# Fitting a minibinder to an Hpt domain

The target is an Hpt domain-containing protein from a Bacteroidota bacterium, possibly shown here as just one domain. Its site is mostly helical, with nonpolar side chains, charged residues and a short loop.

Target sequence: MSLPRKSRKGYYDLKYVLQVAGTDEGFVLEMVKYFVQNTPVVLQRLKKYCREENWNDLAAEAHKFAPGLSFLGITVLEEKIRRVEDCATEGARHESLPRLVEEIDKTGNEVVNVLKQDFSLE

Starting minibinder, 94 residues: VEEFDDYDEDFEELLELIEAVIENGDDEEAIEELEEAVEELSKRLSINYFLYLFKEGFEYIEENYDEDNPDAIEAYMYLRELFKEFIREKLKNQ

This is the structural model for those sequences.
């Protein structure tokens, strides 16, 4: 099986996943499946914390999510998540968060769908 | 805007241990110290940050050592297998 490394739109770059995996294609699929399964849960938490105006938990969730996006080369989502973290920890900028979280939800679902398509997942 | 990252110290420690293995690759103590540190990081950190540390460590080797440096190649391959083992363990527990 030929595994894709990089999406055309910069939605992911699996350079580091492949470097860990070596010839172990099963490891690559385990990582992709983890992200596909975990991301919807993260998106639901972000939306919940934003609706509740729970800025501390919103910032903490964004902080926890961002490093994995770097590893998977998901730069479009990483940039947005880091901005959410910044805005949630800064007092006067909370009013931008509902729109940022909506953008992350949309982009996150697009990335998940591209990964499902490229790796033939459900 | 200043990024606050509680894990900057973890990365600096990891870098020192990687350098020690590259520069003293026949030193069993340096290898054991790296193993123990990676295991401790795996148990304490979220999978997302653990993955990020591997990425940063790999980038450091790439940026600071020639790609044909045999000590750097050996350290990289060791780091890869060490991280893969703990990543799989973390995924199983997620």
């Amino acid at each position: 099986m030929s595994l894709p490394r990089k999406s055309r739109k910069g939605y992911y770059d699996l350079k580091y996943v492949l470097q860990v995996a070596g010839t172990d294609e099963g490891f690559v699929l385990e990582m992709v499946k983890y992200f596909v399964q975990n991301t919807p849960v993260v998106l639901q938490r972000l939306k919940k914390y934003c609706r509740e105006e729970n800025w501390n938990d919103l910032a903490a969730e964004a902080h926890k999510f961002a490093p994995g996006l770097s590893f998977l080369g998901i730069t479009v989502l990483e940039e947005k998540i880091r901005r959410v973290e910044d805005c949630a920890t800064e007092g006067a900028r909370h009013e931008s968060l509902p729109r940022l979280v909506e953008e992350i939800d949309k982009t996150g679902n697009e990335v998940v769908n591209v990964l499902k398509q490229d790796f033939s997942l459900e | 805007v200043e990024e606050f990252d509680d894990y900057d110290e973890d990365f600096e420690e990891l870098l020192e241990l990687i350098e020690a293995v590259i520069e003293n690759g026949d030193d069993e103590e340096a290898i054991e110290e790296l193993e123990e540190a990676v295991e401790e990081l795996s148990k304490r950190l979220s999978i997302n940050y653990f993955l990020y540390l591997f990425k940063e460590g790999f980038e450091y080797i790439e940026e600071n050592y020639d790609e044909d440096n045999p000590d750097a190649i050996e350290a990289y391959m060791y780091l890869r297998e060490l991280f893969k083992e703990f990543i799989r363990e973390k995924l199983k527990n997620q």

All structures and outcomes here come from computation, with no experimental measurement. Each round mutates the incumbent, the best design so far, and "position" always refers to the binder.

## The acidic patch and its nonpolar neighbours

Problem: Round 1 changes K to Y at position 84 and R to F at position 88. The lysine touches target V20 and F27, hydrogen-bonds to the A21 backbone and pairs with D24, while the arginine forms salt bridges with target D24 and E30. Can aromatic rings stand in?

Solution: The pair is predicted to be strongly deleterious, and the starting design stays. No reliable binding arrangement emerges, plausibly because two positive charges vanish from beside an acidic patch.

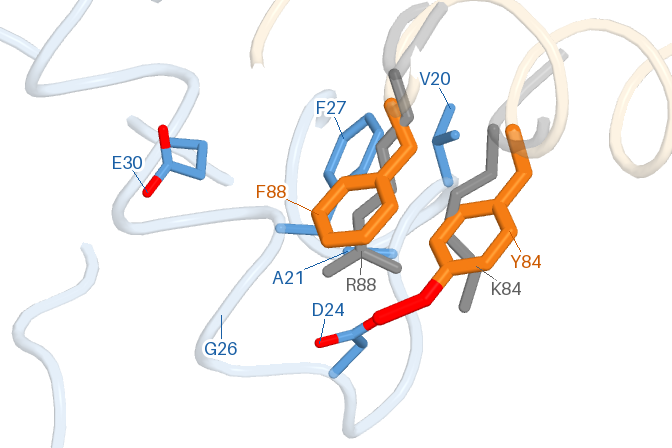
Binder Y84 and F88 (orange) replace K84 and R88 (gray) near target A21, D24, F27 and E30 (blue). Dashes in these pictures mark polar contacts in a single prediction; a bond that most other predictions lack is treated as absent in the text.

Problem: Round 2 changes E to R at position 62 and L to F at position 91. The glutamate grazes target K15 and Q19, and the leucine rests on target E30 and Y34. What follows?

Solution: This design is predicted to bind more tightly and becomes the incumbent. Binder F91 keeps both neighbours and adds target M31, while binder R62 finds no lasting partner here. The larger ring probably covers more nonpolar surface, though neither mutation is tested alone.

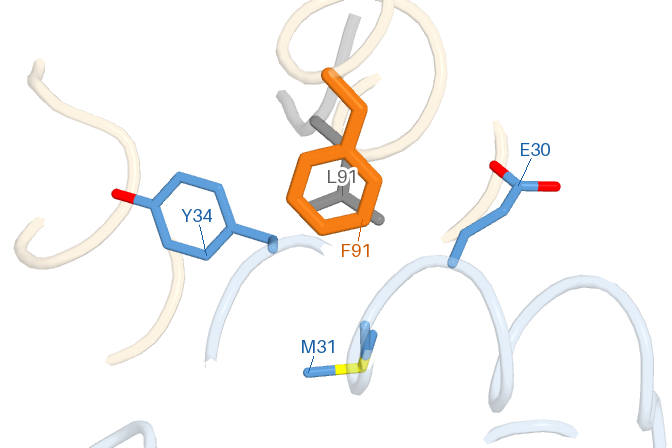
L to F at position 91, beside target E30, M31 and Y34.

Problem: Round 3 changes Y to S at position 49, which touches target K64, and F to V at position 83, which meets target F27, M31 and F71. How do smaller side chains fare?

Solution: They are predicted to diminish binding sharply and are dropped. The binder shifts, its S49 has no stable contact, and its V83 reaches only target V20. Either ring may have filled space that its replacement cannot.

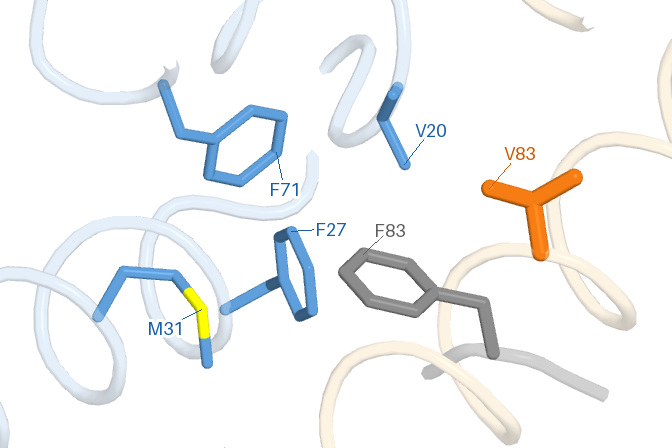
F to V at position 83, with target V20, F27, M31 and F71.

Problem: Round 4 changes Y to L at position 76, R to K at position 80 and K to R at position 84. On the target, the tyrosine brushes V20, the arginine hydrogen-bonds to the Q19 and V20 backbone, and the lysine engages A21 and D24. What happens when charge is conserved?

Solution: Predicted binding is far weaker, so the incumbent stands. The model cannot place this variant reliably. Arginine and lysine differ in reach and hydrogen-bond geometry, which may matter here, although the lost tyrosine could also contribute.

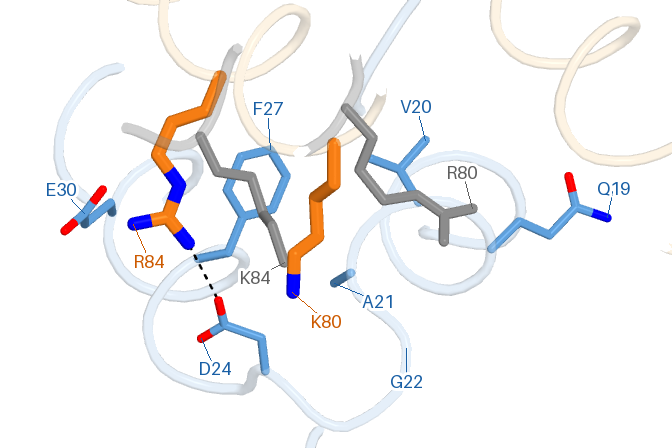
R to K at position 80 and K to R at position 84, near target Q19, V20, A21 and D24.

## The binder's first and third helices, and the neighbouring fourth

Problem: Round 5 changes N to G at position 48, which lies against target K64, and L to Q at position 51, which contacts target M31 and F71. Which way does binding move?

Solution: The mutations are predicted to boost binding, and both carry forward. Binder G48 skims target K64 and P67, and binder Q51 retains target F71. Binder R80 also loses some contacts, so the contact pattern does not explain the gain.

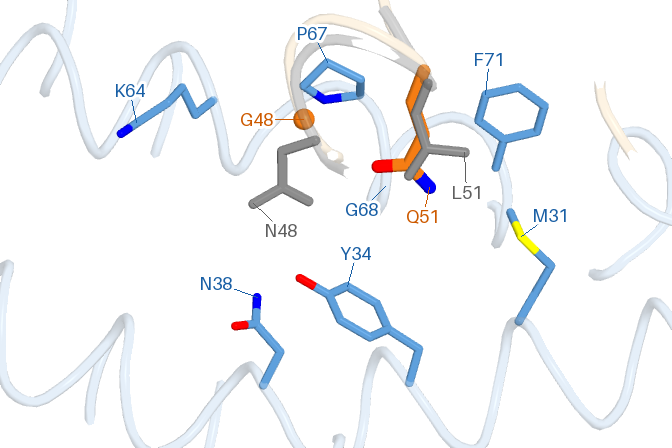
N to G at position 48 and L to Q at position 51, with target M31, K64, P67 and F71.

Problem: Round 6 changes E to L at position 3 and E to Q at position 59. Neither glutamate consistently touches the target in the incumbent. Does removing their charges matter?

Solution: The pair is predicted to be roughly neutral and is not kept. Binder L3 only grazes target N56 and A60, and binder Q59 remains unengaged. Both positions seem peripheral.

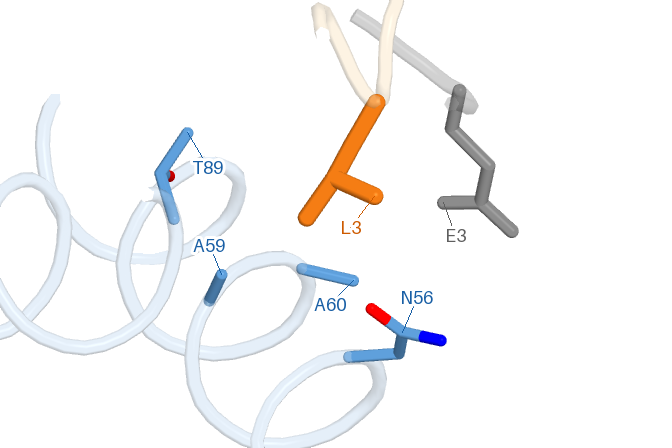
E to L at position 3, near target N56 and A60, with the old binder overlaid on the new pose.

Problem: Round 7 combines E to Q at position 59, still without a partner, with K to P at position 84, where lysine contacts target F27 and the A21 backbone. What is the effect?

Solution: The variant is predicted to bind far more weakly and is discarded. It has no dependable pose. Given round 6, proline is the likelier cause: it cannot donate lysine's hydrogen bond and tends to distort helices.

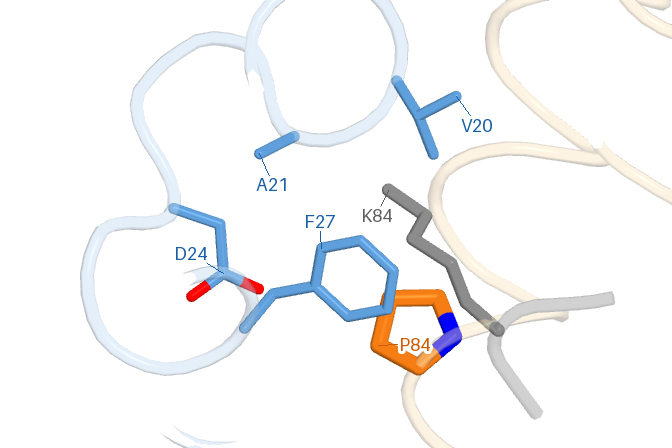
K to P at position 84, beside target V20, A21, D24 and F27.

Problem: Round 8 changes I to S at position 47, F to L at position 58 and F to V at position 83. The isoleucine touches target Y34, both rings touch target V20, and position 83 also meets target F27 and F71. How does the interface respond?

Solution: The trio is predicted to be highly deleterious, leaving the incumbent in place. The binder moves: its S47 meets target P67, its L58 disengages, and its V83 keeps only target V20. Lost nonpolar bulk is a plausible cause, echoing round 3.

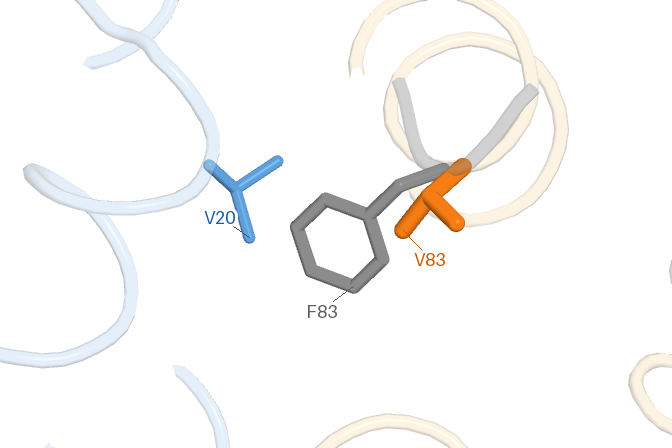
F to V at position 83, beside target V20, with the old binder overlaid on the new pose.

Problem: Round 9 changes F to Y at position 58, which rests on target V20, and R to E at position 62, which brushes target Q19. What do an added hydroxyl and a reversed charge do?

Solution: Together they are predicted to diminish binding greatly, and neither is retained. Neither new residue holds a contact, and the shifted binder loses packing against target P67 and S70. The hydroxyl may suit valine poorly, or the negative charge may be unfavorable.

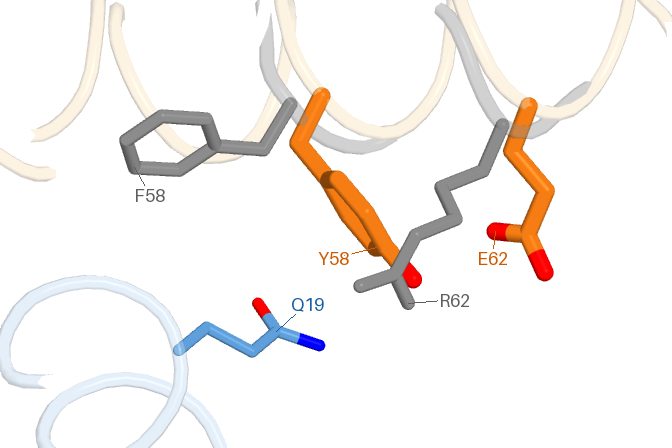
F to Y at position 58 and R to E at position 62, near target Q19, with the old binder overlaid on the new pose.

## Around target V20 and the adjoining loop

Problem: Round 10 changes I to L at position 47, against target Y34, and R to Y at position 80, where arginine touches target V20 and hydrogen-bonds to the Q19 backbone. How does this exchange fare?

Solution: Much weaker binding is predicted, so the incumbent remains. Binder L47 keeps target Y34, while binder Y80 touches target V20 and A21 and hydrogen-bonds to D24. However, the bonds to the target's Q19 and A21 backbone disappear, as does binder R88's salt bridge to target D24. The ring may disrupt a polar network worth more than its own contacts.

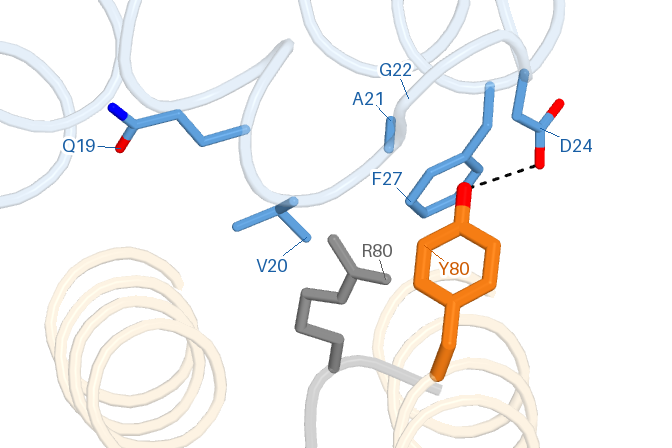
R to Y at position 80, with target Q19, V20, A21 and D24.

Problem: Round 11 changes E to R at position 3, which has no regular partner, and K to Y at position 84, which contacts target F27 and the A21 backbone. What does tyrosine do with binder R88 still present?

Solution: This pair is predicted to be strongly deleterious and is set aside. Binder R3 stays unengaged. Binder Y84 keeps target F27 and hydrogen-bonds to D24, which apparently cannot compensate for the lost charge and backbone bond.

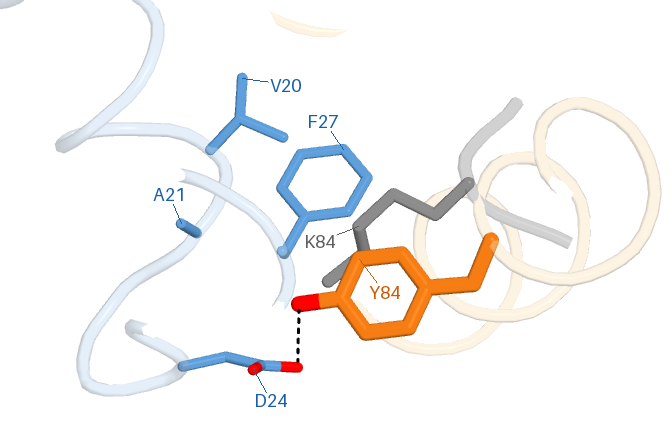
K to Y at position 84, near target V20, A21, D24 and F27.

Problem: Round 12 changes V to S at position 1 and F to M at positions 54 and 58. Only position 58 has a persistent contact, with target V20. What comes of trading rings for flexible chains?

Solution: The set is predicted to be beneficial and forms the new incumbent. Binder S1 and M54 have no stable contacts, while its M58 lightly touches target Y16, V20 and F71. Binder K84 gains packing against target V20. Methionine may let the helices settle more comfortably, but no single mutation can take credit.

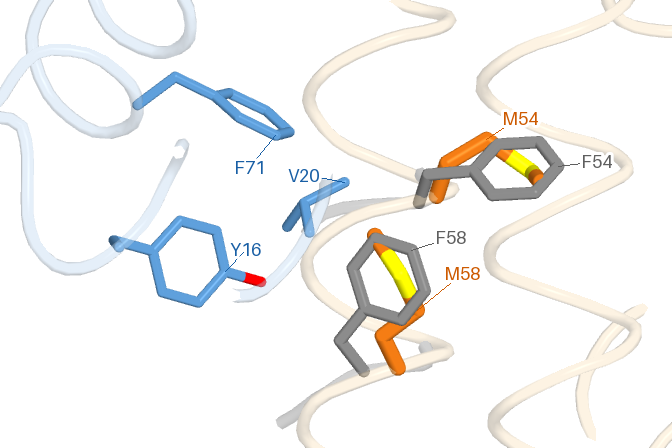
F to M at positions 54 and 58, with target Y16, V20 and F71.

Problem: Round 13 changes E to Q at position 59, which now grazes target Y16, and R to Q at position 80, which holds target V20 and the Q19 backbone. Can amides serve here?

Solution: The design is predicted to bind much more weakly and is not adopted. The binder shifts, its Q59 lacks a partner, and its Q80 merely skims target V20, A21 and G22. Glutamine may be too short to maintain the backbone bond.

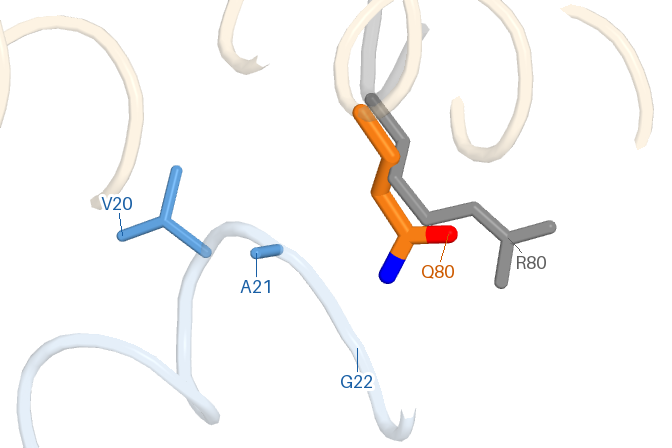
R to Q at position 80, near target V20, A21 and G22, with the old binder overlaid on the new pose.

## From target P67 across to the acidic patch

Problem: Round 14 changes Y to F at position 52, against target P67, and K to P at position 84, which engages target V20, F27 and the A21 backbone. What results?

Solution: A large loss of binding is predicted, and the incumbent holds. Binder F52 still meets target P67, but binder P84 retains only target F27. Proline again looks the likelier cause.

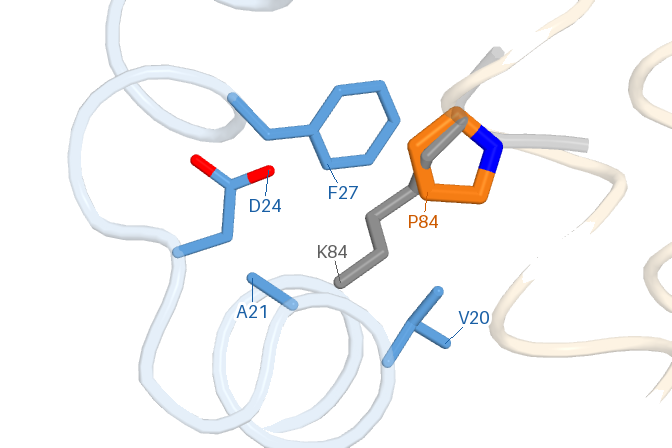
K to P at position 84, with target V20, A21, D24 and F27.

Problem: Round 15 changes K to M at position 84 and R to E at position 88. The lysine contacts target V20, A21 and F27, and the arginine pairs with target D24 and E30. How does this combination behave?

Solution: It is predicted to diminish binding severely and is dropped. No trustworthy pose is found. Methionine lacks lysine's hydrogen-bond donor, and glutamate probably repels the acidic patch.

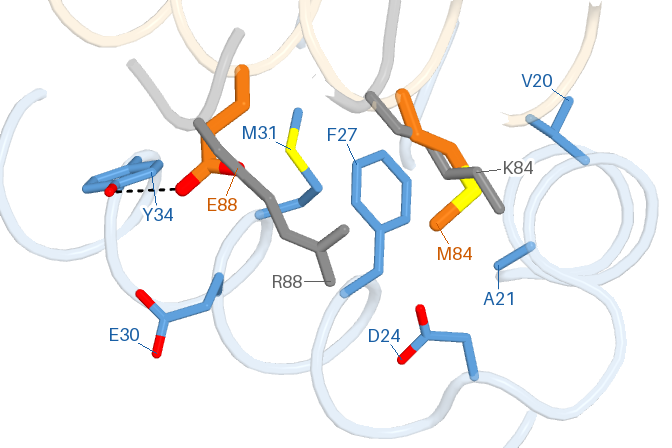
K to M at position 84 and R to E at position 88, near target A21, D24, F27 and E30.

Problem: Round 16 joins Y to F at position 52, resting on target P67, with R to Q at position 80, which touches target V20 and bonds to the Q19 backbone. What should we expect?

Solution: The pair is predicted to be strongly deleterious, so the incumbent is unchanged. In a shifted pose, binder F52 loses target P67, and binder Q80 only brushes target V20, A21 and G22. The resemblance to round 13 suggests that losing arginine matters most.

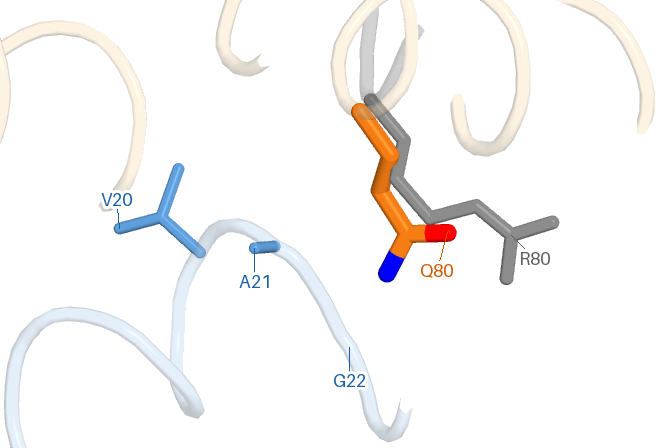
R to Q at position 80, beside target V20, A21 and G22, with the old binder overlaid on the new pose.

## The whole interface

The best design comes from round 12 and also carries the mutations of rounds 2 and 5. It is predicted to bind far more tightly than the start, with a confidently modelled interface.

Final sequence: SEEFDDYDEDFEELLELIEAVIENGDDEEAIEELEEAVEELSKRLSIGYFQYLMKEGMEYIRENYDEDNPDAIEAYMYLRELFKEFIREKFKNQ

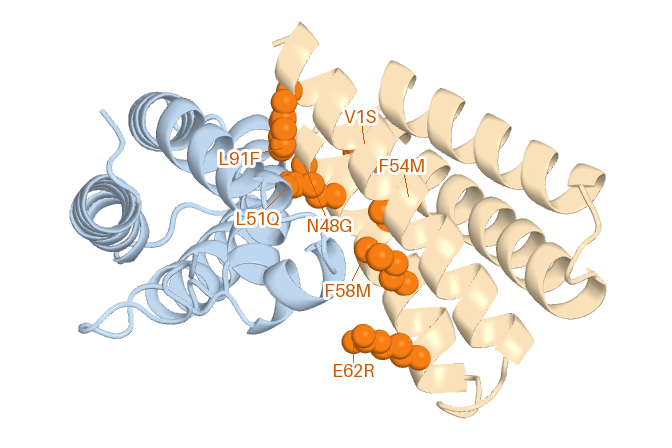
The final complex, with the target pale blue, the binder pale orange and mutated side chains as orange spheres.

The predictions favor long, positive side chains on the binder's fourth helix: R80 for the target's Q19 backbone, K84 for its A21 backbone, and R88 for its D24 and E30. They also favor nonpolar bulk, with phenylalanine at position 83 against target V20, F27 and F71, and at position 91 against target M31 and Y34.

On the third helix, the favored design places I47, Y49, Y52 and K55 against target Y34, K64, P67 and F71, respectively. It accommodates glycine at position 48, glutamine at 51, methionine at 54 and 58, and arginine at 62, which now hydrogen-bonds to target Q19.

Although mutations are only tested in combination, the predictions argue against shrinking position 83, introducing proline at 84, placing an acid at 88, or replacing the basic residues at 80 and 84, even with each other.